Side-chain replacements in an antibody Fv directed at a Paramuricea clavata protein

The target was malignant fibrous histiocytoma-amplified sequence 1 homolog isoform X2, from Paramuricea clavata.

Target sequence: MDNHLLKLAQNIPGDWKELAKFLGISDSKIKEIRLNNLTDVVWQAYMMLKHWWTSRHQAAQSWREELRKALCEIDRQDLAQDFTGDVLQTDT

Starting Fv, numbered sequentially along each chain: VH: QVQLQESGPGLVAPSQSLSITCTVSGFSLTSYDMNWVRQPPGKGLEWLGMILSDGLTLYNSALKSRLSISKDNSKSQVFLKMNSLHTDDTARYYCARFDSNPGNYWGQGTTLTVSS VL: DIVLTQSPASLSASVGETVTITCRASGNIYIILAWYQQKQGKSPQLLVYYASFLADGVPSRFSGSGSGTQYSLKINSLQPEDFGSYYCQHTDSNSITFGGGTKLEIK

Computed backbone of the complex, before any changes:
Amino acid sequence: MDNHLLKLAQNIPGDWKELAKFLGISDSKIKEIRLNNLTDVVWQAYMMLKHWWTSRHQAAQSWREELRKALCEIDRQDLAQDFTGDVLQTDT
Amino acid sequence: QVQLQESGPGLVAPSQSLSITCTVSGFSLTSYDMNWVRQPPGKGLEWLGMILSDGLTLYNSALKSRLSISKDNSKSQVFLKMNSLHTDDTARYYCARFDSNPGNYWGQGTTLTVSS
Amino acid sequence: DIVLTQSPASLSASVGETVTITCRASGNIYIILAWYQQKQGKSPQLLVYYASFLADGVPSRFSGSGSGTQYSLKINSLQPEDFGSYYCQHTDSNSITFGGGTKLEIK
Repeated sequence: MDNHLLKLAQNIPGDWKELAKFLGISDSKIKEIRLNNLTDVVWQAYMMLKHWWTSRHQAAQSWREELRKALCEIDRQDLAQDFTGDVLQTDT
Repeated sequence: QVQLQESGPGLVAPSQSLSITCTVSGFSLTSYDMNWVRQPPGKGLEWLGMILSDGLTLYNSALKSRLSISKDNSKSQVFLKMNSLHTDDTARYYCARFDSNPGNYWGQGTTLTVSS
Repeated sequence: DIVLTQSPASLSASVGETVTITCRASGNIYIILAWYQQKQGKSPQLLVYYASFLADGVPSRFSGSGSGTQYSLKINSLQPEDFGSYYCQHTDSNSITFGGGTKLEIK
């Protein structure tokens, strides 16, 4: 999973804050992530995605639909394809 | 299509100031952070600083007292200014955007020679 | 604060050989490491980001690895176009650092 989240982060550097809002991440957490990683917007996006992943419940199929819907809200449904296939192997 | 191009004076005397312009196209400076990097002849890369999409600036601490980075979002231009030039500041100066696959983008660089 | 030490500083190799270039960090950099290739007279080009991800269009004979303080770039079956300089890069919370570079020359 971490490799997939990092690859997604690489494709949303300008959109990650908006995506975070549709994933239910608080404005205070978004600000914290940015301030801790000012030089690296891709790492900001990645830390946001990791926070979302680790703070959600264990229903694996619902995470695909959550992410797909959030990507659609930021007009990036094209990025959901990496998450619609087989069960992902995590490297946590 | 993303493009970055640096332009500068080429040759400058010691103790003078440098001003280099990076002109960008294919993206908005309000959405992406921009970096300056230099490379002395035959030597490695040195990060100088960056300007974030919201206008916040960060600098290489060793050079901070002599550097100023600014931008004009409406003209799609980023500016590097450096004061009190030395011959050691002779280098190729690049602007770059370090933030996406495939989009780690560099300009061609512009050469600055500092010579009396 | 992070210092990146590349080794070797220069390396001679023949077409078809496999080479490995290393980058050592003065502290844990948590896979936040990129590799760049620079051919003479050209701008740097991204090869690898976050230690092991190939940038788009980079041939699969390139691979990155490492964690903590030790990172490597491996080039299998060298081609004529692979000769040039290689740099590692790290980003921390408020600065960006490059390694000193490795010059890869044809033998």

All structures and outcomes described here were predicted by modelling, and none was tested experimentally.

1. With VL N94D in place, the binder was predicted to bind about as well as the starting design, which remained the reference. Asparagine and aspartate alike only grazed target T39 from CDR-L3, so the added charge probably had little to act on. VH D99 lost its packing against target P13 without evident cost.

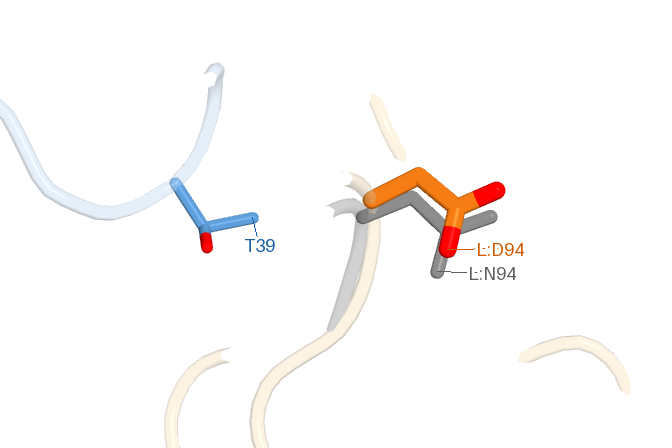
VL N94D beside target T39, with the old side chain in gray, the new one in orange and the target in blue. These views use one predicted model apiece and draw its polar contacts as dashes; the text counts only contacts that most of the models share.

2. Predicted binding by the VH D99Q variant surpassed that of the reference. In CDR-H3, aspartate had rested against target P13, whereas glutamine lay against target V41. A neutral amide may suit these nonpolar surroundings better than a carboxylate, which is costly to strip of water. Although VL T91 ceased to pack against target D40, this design became the reference.

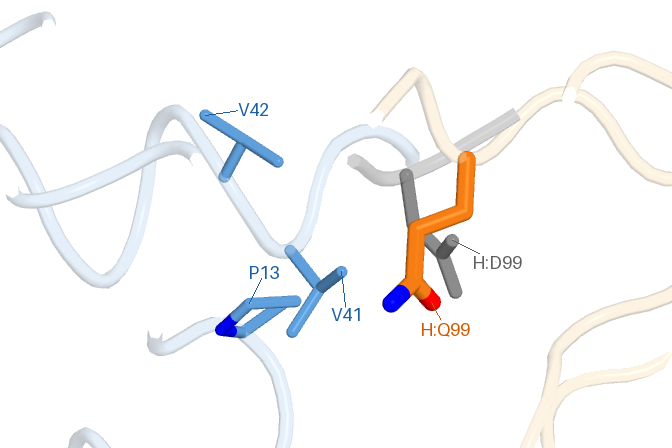
VH D99Q with target P13, V41 and V42.

3. The replacement VH N101G left the modelled interaction essentially unchanged. This CDR-H3 asparagine had only brushed target Q10 and N11, and glycine still brushed Q10, so little seemed to be lost with the side chain. VL Y50 gained a hydrogen bond to the backbone of target W43, but the reference was retained.

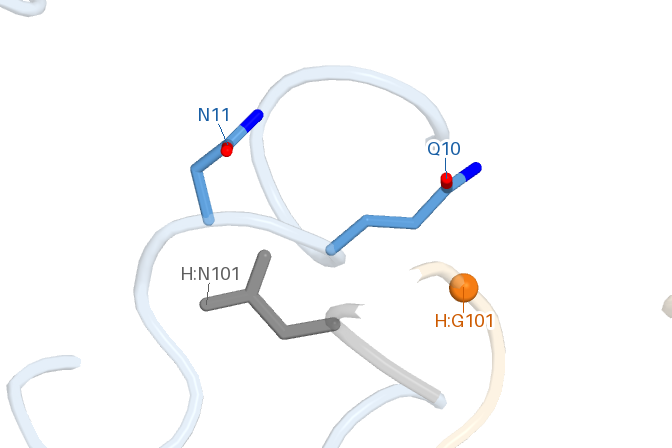
VH N101G near target Q10 and N11.

4. For VL Y50W, predicted binding deteriorated sharply versus the reference. The CDR-L2 tyrosine had packed against target L6, V42 and W43 while hydrogen-bonding to target D40. The variant could not be placed reliably, so its contacts were unknown, but the larger indole may have been unable to reproduce that fit. It was discarded.

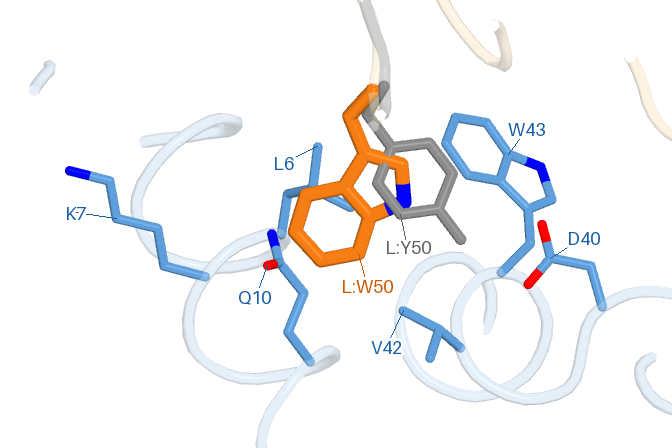
VL Y50W laid onto the earlier design's pose, among target L6, D40, V42 and W43.

5. In terms of predicted binding, VL Y50F made the binder far inferior to the reference, and it too was discarded. Phenylalanine kept the ring and lacked only the hydroxyl, which suggested that the hydrogen bond to target D40 was important. The variant's pose was too uncertain to confirm this.

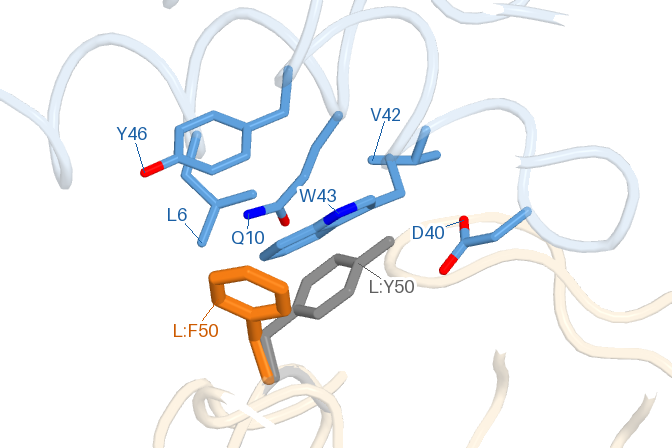
VL Y50F superimposed on the earlier design's pose, with target L6, D40, V42 and W43.

6. With VL I32K in place, the binder was expected to bind better, and this design became the reference. Both CDR-L1 residues packed against target W43, and VL S93 gained a main-chain hydrogen bond with the backbone of target T39. Lysine can lay its methylene groups along an indole, and its charge may have complemented nearby target D40, although no salt bridge appeared.

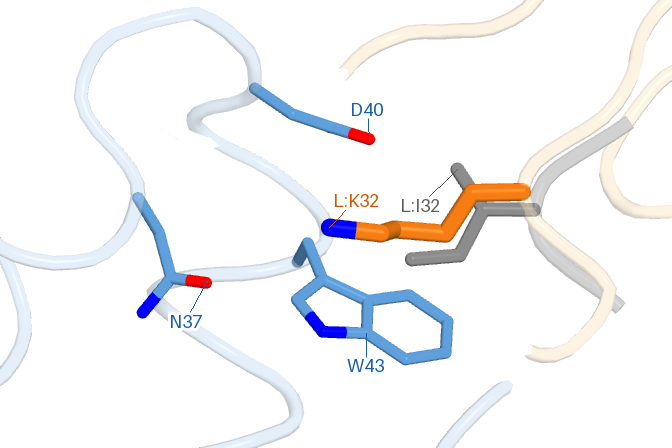
VL I32K with target N37, D40 and W43.

7. Computed binding by the VH N101G variant, now built on the design carrying VL K32, resembled that of the reference. As before, glancing contacts with target Q10 and N11 gave way to a glancing contact with Q10 alone. The asparagine apparently contributed little in this setting, and the replacement was not adopted.

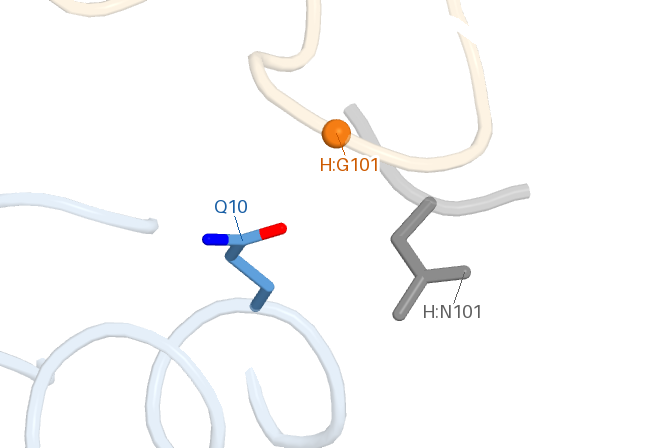
VH N101G near target Q10, with the old binder laid onto the new pose.

8. The replacement VH L52Y greatly weakened the predicted interaction and was dropped. The CDR-H2 leucine had made a hydrophobic contact with target L38. No dependable pose emerged for the variant, so crowding of this target loop by the longer, more rigid tyrosine remained only a possible explanation.

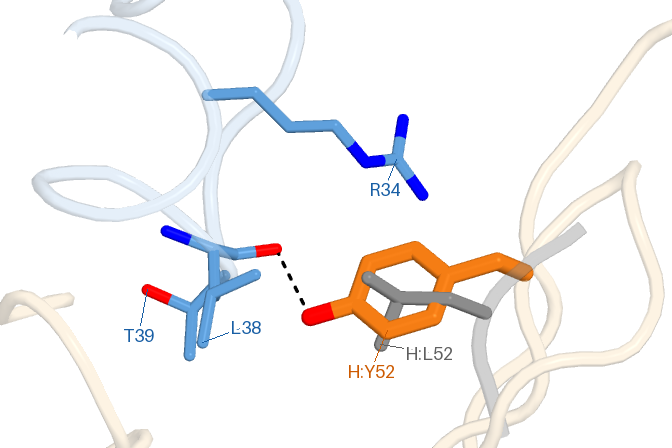
VH L52Y with target R34, L38 and T39.

9. For VL T91P, predicted binding improved over the reference, and the proline was carried forward. Threonine had hydrogen-bonded to target D40, whereas proline packed against it, and the backbone bond between VL S93 and target T39 disappeared. These contacts alone did not explain the gain, but proline may have held CDR-L3 in a suitable conformation.

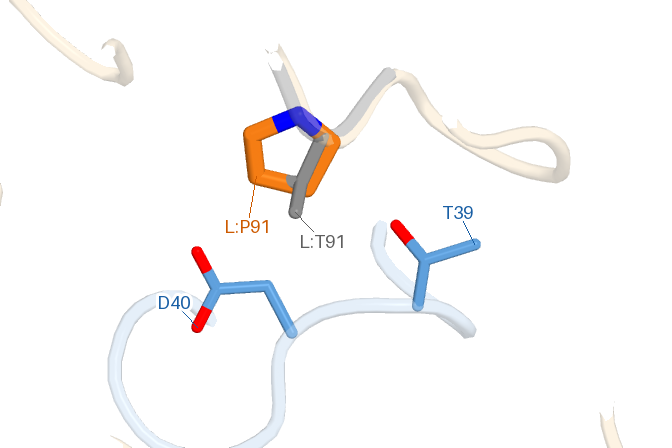
VL T91P beside target T39 and D40.

10. In terms of modelled binding, VH N101G made the binder inferior to the new reference and was rejected. In this background the asparagine had formed a hydrogen bond to target N11, whereas glycine merely skimmed target Q10. VL F53 also lost its packing against target K7. New contacts from VH Q99 to target V42 and from VL Y50 to the backbone of target W43 did not compensate. A previously neutral replacement had thus become costly, probably because the side chain now had a bond to lose.

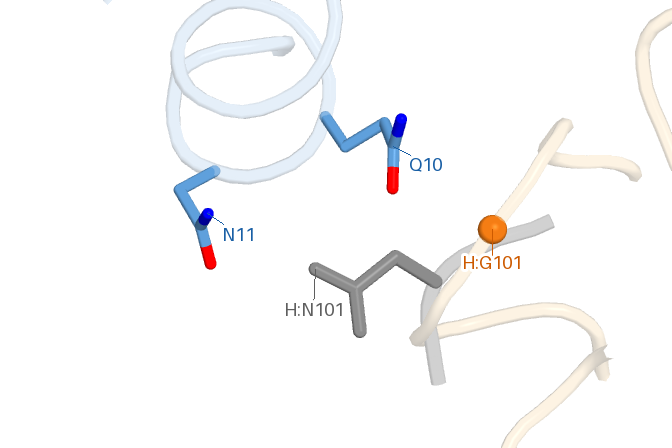
VH N101G with target Q10 and N11.

11. With VL Y50L in place, the binder was predicted to bind far worse, and the reference stood. Leucine retained the contact with target W43 but lost the packing against target L6 and V42 and the hydrogen bond to target D40. VL F53 again parted from target K7. Hydrophobicity alone appeared insufficient here.

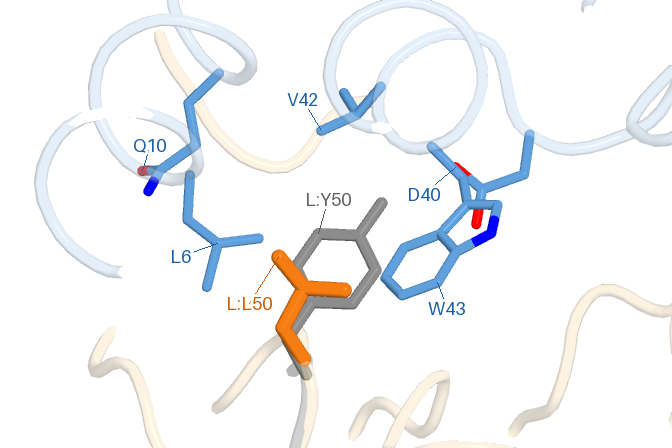
VL Y50L among target L6, Q10, D40, V42 and W43.

12. Predicted binding by the VL I96Q variant trailed that of the reference, so isoleucine was kept. In CDR-L3 it had packed against target T39, while glutamine instead hydrogen-bonded to that residue's backbone. The bond presumably did not repay the lost packing and the cost of desolvating an amide.

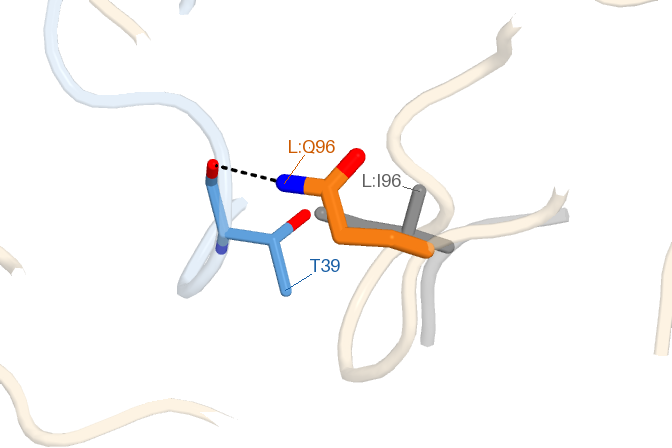
VL I96Q beside target T39.

13. The replacement VL Y50R severely weakened the computed interaction and was set aside. Arginine formed a salt bridge with target D40 and still lay against target W43, but no longer packed against target L6 or V42. The pose also shifted: VH M50 moved from target T39 to L38, VH F98 and S100 engaged target T39, and VH L56 and VL I31 lost their contacts with target L38 and W43, respectively. Charge pairing seemed a poor substitute for the fit of tyrosine.

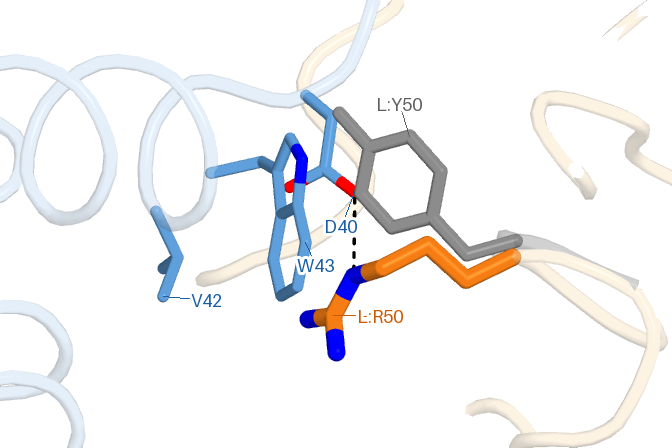
VL Y50R with target D40, V42 and W43, the old binder being laid onto the new pose.

14. For VH Q99W, predicted binding improved over the reference, and the replacement was kept. Glutamine by now made only marginal contact with target V41, and tryptophan was similarly marginal at target V42. The new contacts arose at neighbouring VH S100, which packed against target D40, hydrogen-bonded to the backbone of target T39 and paired its own backbone with that of target V41. Tryptophan therefore probably acted indirectly, by settling CDR-H3 against the target.

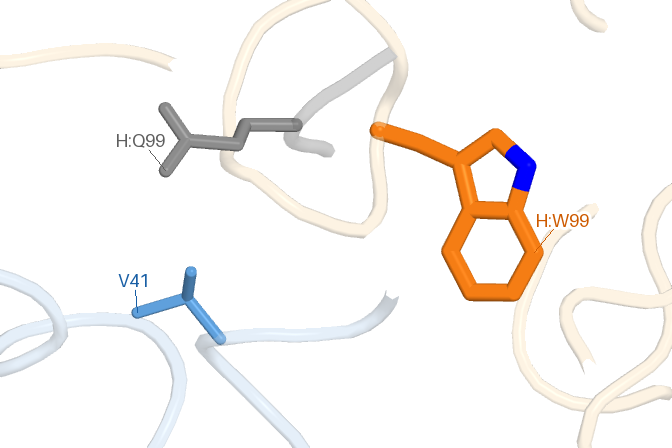
VH Q99W near target V41.

15. In terms of expected binding, VH S100V made the binder inferior to the reference, and serine was retained. Serine had packed against target D40 and bonded to the backbone of target T39, V41 and V42, whereas valine held no persistent contact. VH P102 also lost its packing against target P13 and V42, and VL Y50 its bond to the backbone of target W43. A branched, nonpolar side chain probably prevented the loop's close approach.

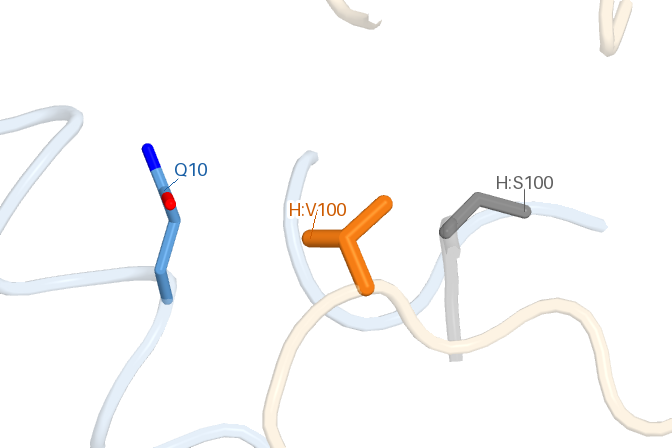
VH S100V with target Q10, the old binder being superimposed on the new pose.

The best design overall was VH D99W + VL I32K + VL T91P, the tryptophan having arrived by way of glutamine. Its interface was modelled with confidence, and its predicted binding was far better than that of the starting Fv.

Final sequence: VH: QVQLQESGPGLVAPSQSLSITCTVSGFSLTSYDMNWVRQPPGKGLEWLGMILSDGLTLYNSALKSRLSISKDNSKSQVFLKMNSLHTDDTARYYCARFWSNPGNYWGQGTTLTVSS VL: DIVLTQSPASLSASVGETVTITCRASGNIYIKLAWYQQKQGKSPQLLVYYASFLADGVPSRFSGSGSGTQYSLKINSLQPEDFGSYYCQHPDSNSITFGGGTKLEIK

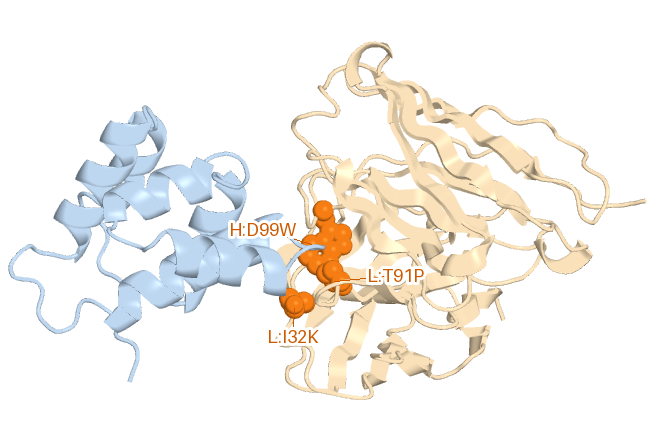
The whole final complex, with the target in pale blue, the binder in pale orange and the side chains that differ from the start as orange spheres.

Taken together, the predictions favored a binder that engaged target residues L38 to W43 and the adjoining surface around target L6. The clearest requirement was tyrosine at VL 50, whose ring met target L6, V42 and W43 and whose hydroxyl could reach target D40. They also favored aliphatic side chains at VH 52 and VL 96, facing target L38 and T39, a small serine at VH 100 against the target backbone, and asparagine at VH 101 where it could bond to target N11. Lysine at VL 32, proline at VL 91 and tryptophan at VH 99 each improved predicted binding, the latter two perhaps through loop shape. The salt bridge from VH D54 to target R34 was present in both the starting and final models, but its contribution was not probed. The predictions disfavored tryptophan, phenylalanine, leucine or arginine at VL 50 and tyrosine at VH 52 most strongly, followed by glutamine at VL 96, valine at VH 100 and, once VL P91 was present, glycine at VH 101.